# Editing a minibinder against a DUF192 domain-containing protein

Target sequence: MRSEKDIVLWPKVKAMKKFHQRLIGMLGEQQPTTEMAFWFPFCKSIHTWGMKEPIDVVAFDKESRIIEVRRFICPNEIARFKGAHGLVEMAAGNFWPLEKWIGKKLKFINRHGELNENKYFDCCIAIELN

Starting binder: NFFPNYRVVKNLAQAKKIVIELLNNSFKILKSGDRKLRKMMGPYAKGVIAHLQSILSDEEYEEIDKLGNKRMPELMEEAIAEAQ

This is the structural model for those sequences.
């Protein structure tokens, strides 16, 4: 149960925890949409090979605190996030004022559901604003 | 051949070799930029993974997952270095 000061940032997230999920996603041209974001635990870098649209990325440290925000990473680019212990990928142009929240703690909440045919989410991400 | 037929898998050691070969071939395809091969490798990789999951115990697959999560960052860094 989140506190009254928690805000849900991304209600539908797929956690990419197993190596085969990451591999198959990479091979399948999976890209975040306005409906679903992707969480990559323990990840410090990305490439956007095969993506068709830009993305926004939030990096967080081992205490789940936001340490870096990069917006509009174009297709076919490489990005490294120093100090990251995980990344969240989302559709470009995310409306949250994420840069103001560097240092704030993310919460990863189990929440399963079906988005549409063969697309499932298993996580919800909130932010703790105090 | 990027798409070997792994009809017979008898033990964990063979499964580990298969995962390494799958990862190596997948990254060769990704680095090539060949979209047709990438679209073929996706379903193929799913099939290989499903087969391994069907024959390995949960504990054995955990070792496969650890191996994959160790090897993938190495392959990622190699691919990044080659692109520069």

The binder's three helices face a largely hydrophobic target stretch running from Phe19 to Leu27, along with His47, Ile78 and Arg80 on strands and Trp49 in a loop. All structures and binding outcomes here are computer predictions, not measurements. Edited residues are always the binder's, and the residues they touch are the target's.

## Trial 1: Val19→Trp, Arg38→Thr, Gly68→Trp

Val19 touches Phe19, Gly68 grazes it, and Arg38 meets Leu27 and Glu29. Could these edits cost the binder some grip?

Prediction: Yes, the grip loosens greatly. No reliable pose emerges; two tryptophans may overcrowd target Phe19.

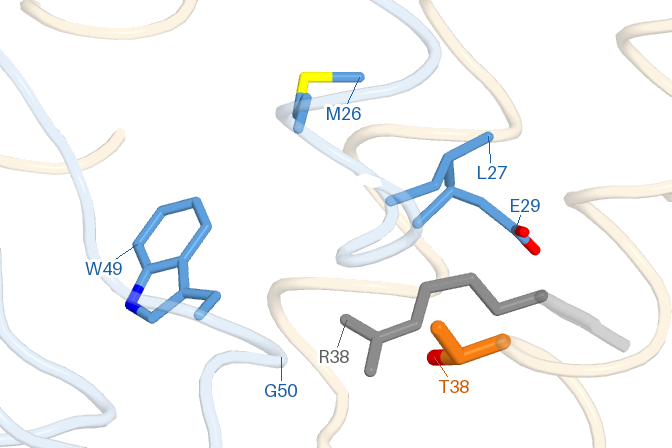
Arg38→Thr (old side chain gray, new orange) near target Leu27 and Glu29 (blue). The close-ups each come from a single predicted structure, whose polar contacts are dashed; the description keeps to bonds found in a majority of the models.

## Trial 2: Val19→Tyr, Arg35→Asp, Met72→Phe

Val19 touches Phe19, Arg35 pairs with Glu29, and Met72 contacts Phe19, Arg22 and Leu23. Which way does affinity shift?

Prediction: Downward; affinity likely drops. Tyr19 keeps Phe19, Asp35 pairs with Lys52, and Phe72 trades Leu23 for Met26. The rigid rings may fit less well.

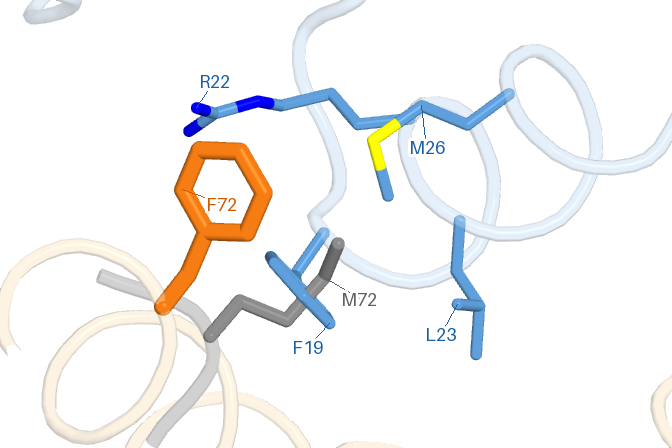
Met72→Phe near target Phe19, Arg22 and Met26.

## Trial 3: Gln53→Asn, Asp65→Leu

Gln53 grazes His20, while Asp65 hydrogen-bonds to Phe19's backbone. What happens to binding strength?

Prediction: It decreases. Leucine cannot make that bond, and binder Tyr61 loses its own to His20, suggesting these polar contacts matter.

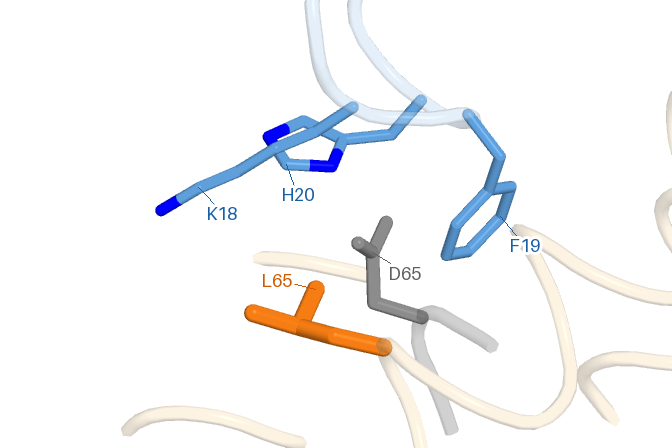
Asp65→Leu near target Lys18, Phe19 and His20.

## Trial 4: Ile49→Pro, Asp65→Arg, Glu77→Met

Ile49 and Asp65 touch Phe19, and Glu77 forms a salt bridge with Arg80. In which direction does binding move?

Prediction: Sharply downward. No dependable pose forms, possibly because proline disrupts the binder's second helix.

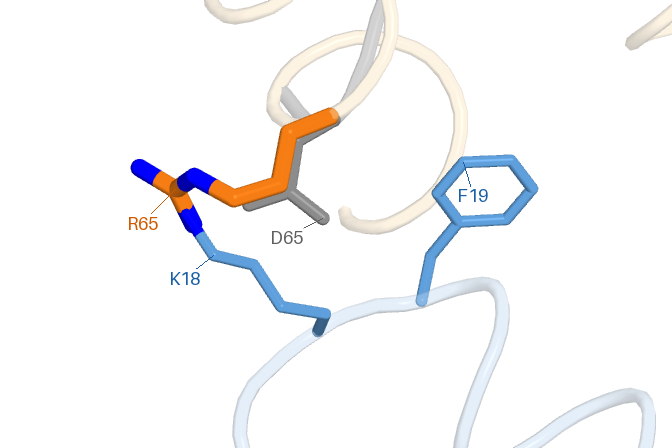
Asp65→Arg, overlaid on the earlier pose, near target Lys18 and Phe19.

## Trial 5: Arg38→Trp, Gln84→Trp

Arg38 lies against Leu27 and Glu29; terminal Gln84 has no lasting partner. Is this variant weaker or stronger?

Prediction: Weaker. Both tryptophans reach Trp49, but binder Ala79 loses it, so the rings may displace useful packing.

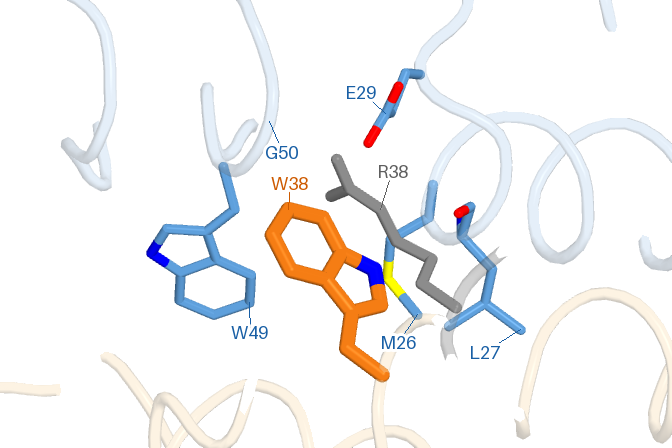
Arg38→Trp near target Leu27, Trp49 and Gly50.

## Trial 6: Phe27→Asp, Met72→Ala

Phe27 covers Met26, and Met72 contacts Phe19, Arg22 and Leu23. Would these swaps upgrade binding?

Prediction: No, a severe downgrade. No trustworthy pose remains, probably because a charge and a methyl group cannot replace two large hydrophobic side chains.

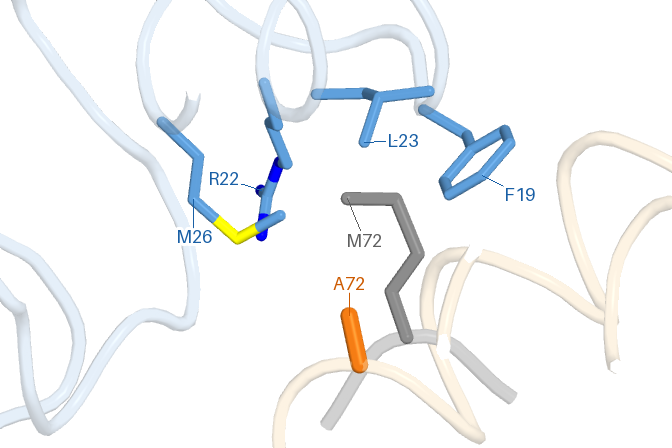
Met72→Ala near target Phe19, Arg22 and Leu23.

## Trial 7: Ser26→Ala, Ser54→Asp, Asn69→Leu

Ser26 touches Leu27, Asn69 touches Phe19, and Ser54 has no regular partner. Could these edits loosen the grip?

Prediction: No, it tightens. Leu69 spans Phe19 and Arg22, plausibly suiting their nonpolar portions, and binder Glu77 gains a hydrogen bond to His47. Ala26 grazes Leu23 and Asp54 stays free. No edit's effect is isolated, and all three carry forward as the best design so far.

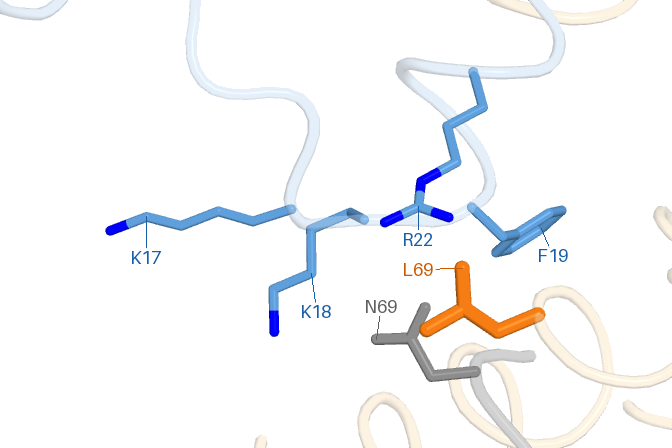
Asn69→Leu near target Phe19 and Arg22.

## Trial 8: Arg38→Lys, Met76→Glu, Ile80→Thr

Arg38 pairs with Glu29, Met76 covers Met26 and His47, and Ile80's neighbors include Trp49 and Ile78. Where does affinity go?

Prediction: Downward; it likely plunges. Lys38 switches to Trp49's backbone, Glu76 loses Met26, and Thr80 loses Trp49. Polar residues at 76 and 80 probably suit this hydrophobic surface poorly.

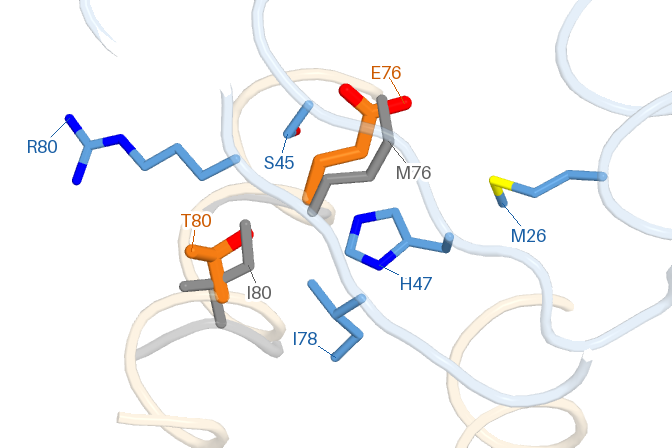
Ile80→Thr and Met76→Glu near target His47 and Ile78, old binder overlaid.

## Trial 9: Arg35→His, Gly68→Ile, Glu77→Asp

Arg35 pairs with Glu29, Gly68 skims Phe19, and Glu77 engages His47 and Arg80. Which way does binding change?

Prediction: It deteriorates markedly. His35 loses Glu29, Asp77 keeps only Arg80, and Ile68 meets Phe19 and Arg22. The pose shifts, perhaps pushed by isoleucine's bulk.

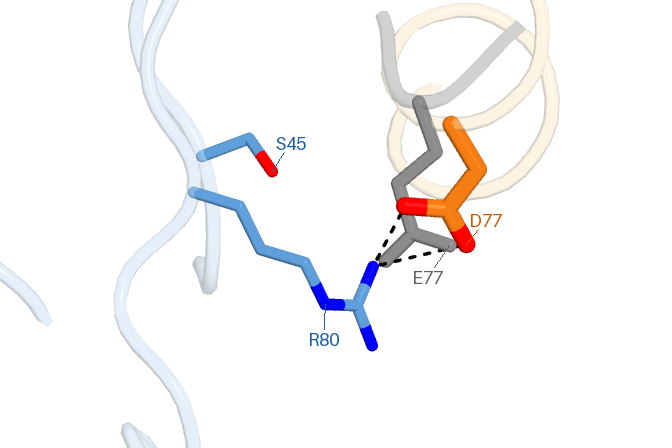
Glu77→Asp near target Ser45 and Arg80, old binder overlaid.

## Trial 10: Ile49→Ala, Glu62→Lys, Glu77→Ser

Ile49 touches Phe19 and His20, Glu62 currently lacks a partner, and Glu77 engages His47 and Arg80. How is binding strength affected?

Prediction: It decreases greatly. Ala49 keeps only His20, while Lys62 and Ser77 hold nothing steadily. Lost packing and the lost salt bridge probably both contribute.

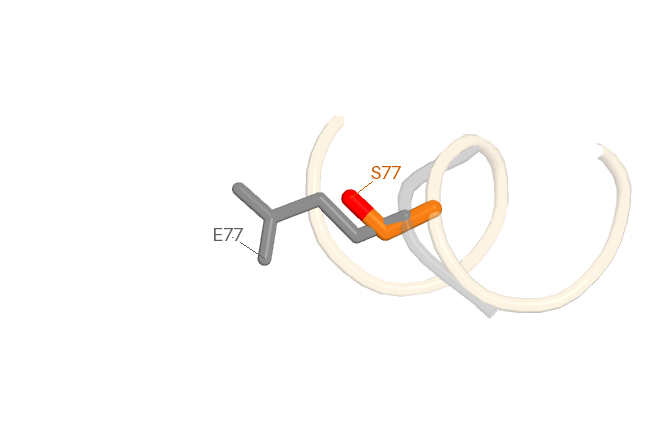
Glu77→Ser, old binder overlaid, with no target residue near enough to draw.

## Trial 11: Arg35→Thr, Ala79→Ile

Arg35 pairs with Glu29, and Ala79 rests on Trp49. Weaker or stronger?

Prediction: Weaker. The salt bridge disappears. Ile79 keeps Trp49 but may crowd it, since binder Phe27 and Lys31 lose that ring.

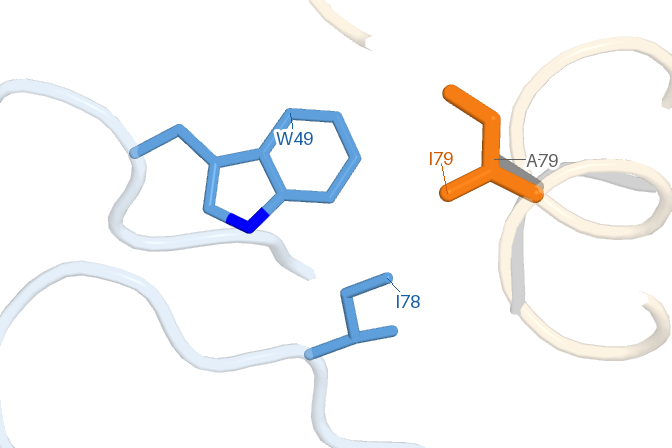
Ala79→Ile near target Trp49 and Ile78, old binder overlaid.

## Trial 12: Gly42→Tyr, Leu69→Asn

Gly42, in the second helix, skims Ile24 and Leu27; Leu69 covers Phe19 and Arg22. Is this an upgrade for binding?

Prediction: No, more of a wash. Tyr42 covers Ile24, Leu27 and Gly28, while Asn69 gives up Arg22 and bonds to Lys17's backbone. A gain and a loss may cancel, and the variant is not kept.

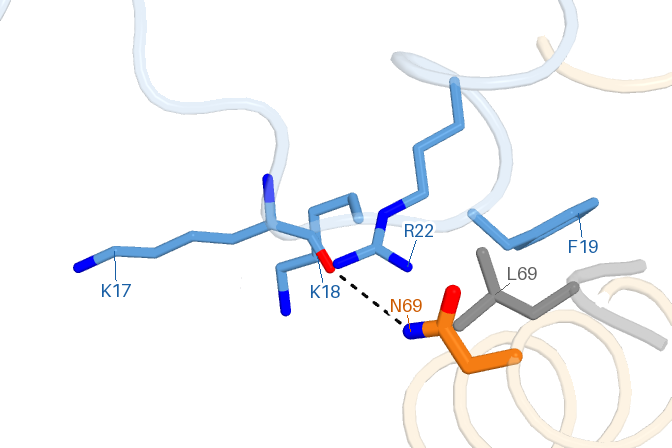
Leu69→Asn near target Lys17, Phe19 and Arg22.

## Trial 13: Gly42→Tyr, Gly68→Ala

Gly42 hardly reaches Ile24 and Leu27, and Gly68 only brushes Phe19. Could replacing them cost some grip?

Prediction: No, the grip tightens. Tyr42 again covers Ile24, Leu27 and Gly28, and Ala68 rests on Phe19. With binder Leu69 retained, both plausibly fill gaps, and replacing glycines may steady the helices. Both join the best design so far.

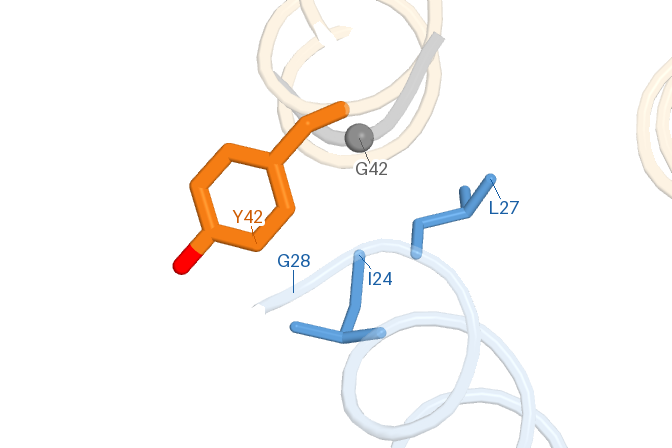
Gly42→Tyr near target Ile24, Leu27 and Gly28, old binder overlaid.

## Trial 14: Leu23→Lys, Leu30→Met, Ile80→Met

Binder Leu23 meets target Leu23. Leu30 covers Met26, Leu27 and Trp49, and Ile80 touches Ile78 and Arg80. Which way does affinity move?

Prediction: Downward; it likely drops steeply. Both methionines keep those partners, while Lys23 turns to Phe19. A charge on this hydrophobic face is a plausible cause.

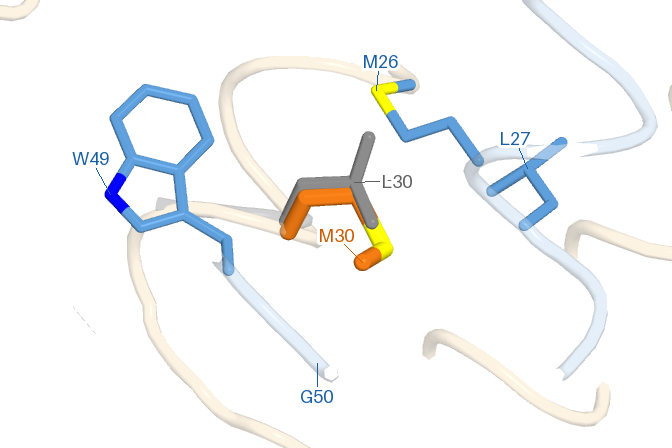
Leu30→Met near target Met26, Leu27 and Trp49.

## Trial 15: Ile49→Thr, Glu77→Tyr

Ile49 now touches His20 and Ile24, and Glu77 pairs with Arg80. What is the impact on binding strength?

Prediction: It decreases. Thr49 trades Ile24 for Phe19, and Tyr77 touches Arg80 without an opposing charge. Either change could be responsible.

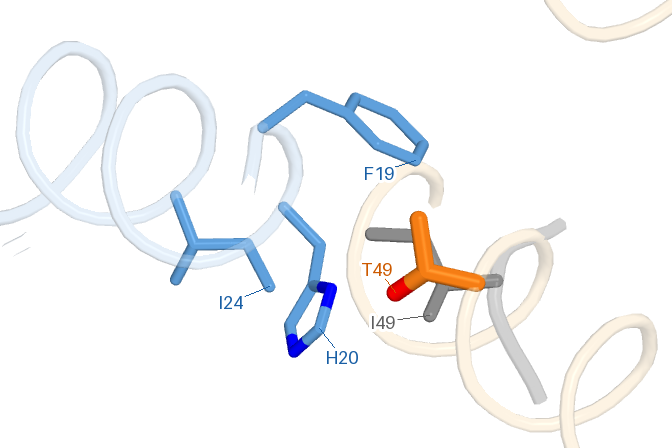
Ile49→Thr near target Phe19, His20 and Ile24.

## Trial 16: Ala26→Ile, Lys31→Asn, Leu69→Pro

Ala26 grazes Leu23 and Leu27, Lys31 lies on Trp49, and Leu69 covers Phe19 and Arg22. Does binding move up or down?

Prediction: Far down. No reliable pose appears; proline may break the third helix, and Ile26 may lack room.

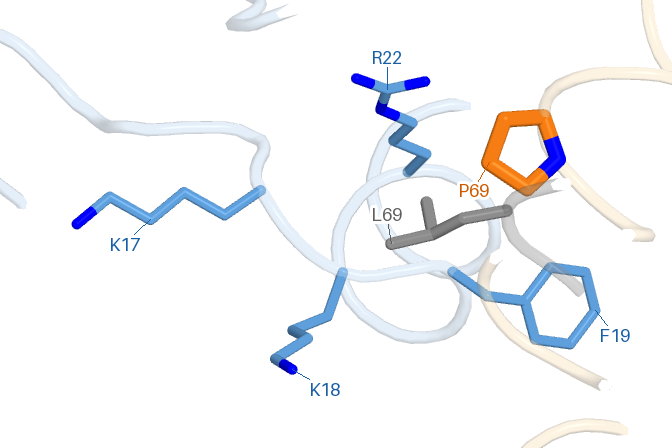
Leu69→Pro near target Phe19 and Arg22.

## Trial 17: Lys31→Ile, Tyr42→Trp, Glu77→Asp

Lys31 touches Trp49, Tyr42 covers Ile24, Leu27 and Gly28, and Glu77 pairs with Arg80. Weaker or stronger?

Prediction: Neither, to any clear degree. Ile31 keeps Trp49, Trp42 keeps Ile24 and Leu27, and Asp77 keeps the salt bridge, so they seem to do the same jobs. None carries forward.

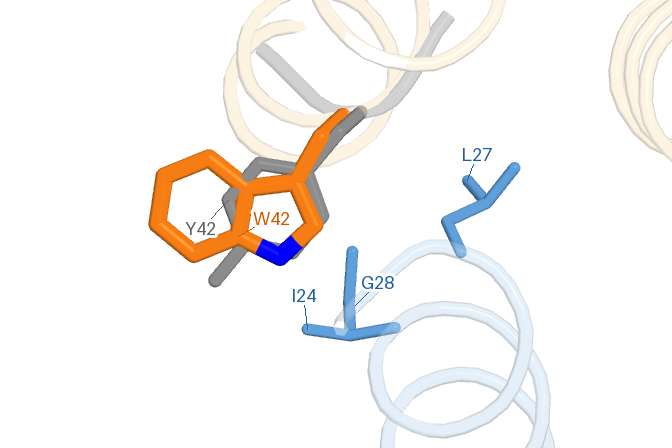
Tyr42→Trp near target Ile24, Leu27 and Gly28.

## Trial 18: Lys46→Ser, Leu69→Tyr

Lys46 lies along Ile24, and Leu69 covers Phe19 and Arg22. Would these swaps upgrade binding?

Prediction: No, a downgrade. Ser46 scarcely reaches Ile24, while Tyr69 adds hydrogen bonds to Arg22 and Lys17's backbone. The contacts alone do not explain the decline.

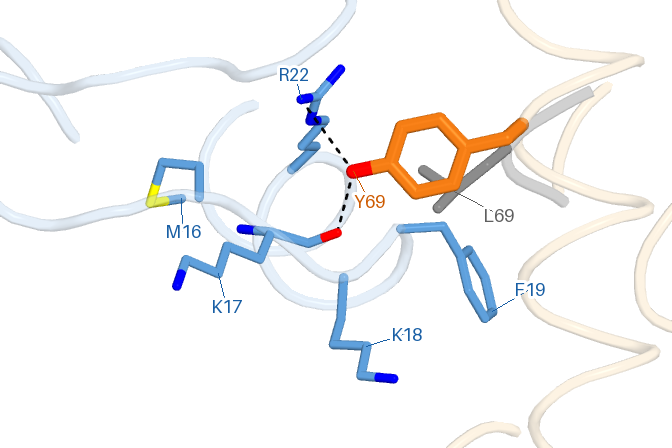
Leu69→Tyr near target Lys17, Phe19 and Arg22.

## The resulting design

The overall best comes from trial 13 and carries Ser26→Ala, Gly42→Tyr, Ser54→Asp, Gly68→Ala and Asn69→Leu. It is predicted to bind far better than the start, with a confidently modelled interface.

Final sequence: NFFPNYRVVKNLAQAKKIVIELLNNAFKILKSGDRKLRKMMYPYAKGVIAHLQDILSDEEYEEIDKLALKRMPELMEEAIAEAQ

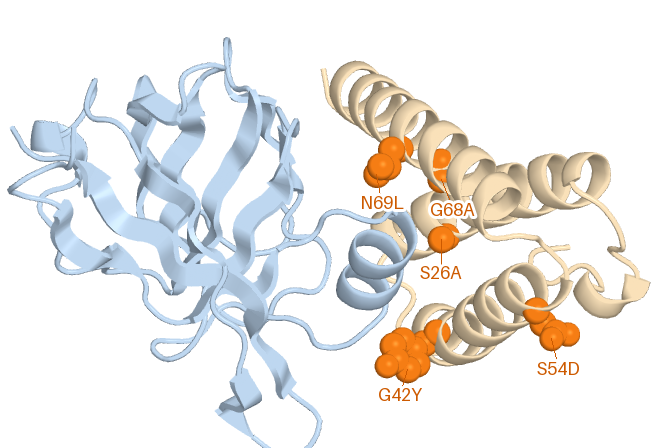
The final complex, with the target pale blue, the binder pale orange and changed side chains as orange spheres.

## What this target wants

The predictions favor closely fitted hydrophobic packing. Around target Phe19, that means a small binder Ala68 beside Leu69 and Met72. Along target Leu23 to Leu27, it means binder Leu23, Phe27, Leu30 and Ile49, plus an aromatic ring at 42. Toward target His47, Trp49 and Ile78, it means binder Met76, Ile80 and a small Ala79.

They also favor a few polar anchors on the binder: Asp65 for Phe19's backbone, Tyr61 for His20, and an acid at 77 for Arg80. They disfavor prolines in helices, new charges on the hydrophobic face, and bulk at binder positions 19, 68 and 79. Because the edits come in groups, each of these preferences remains an inference.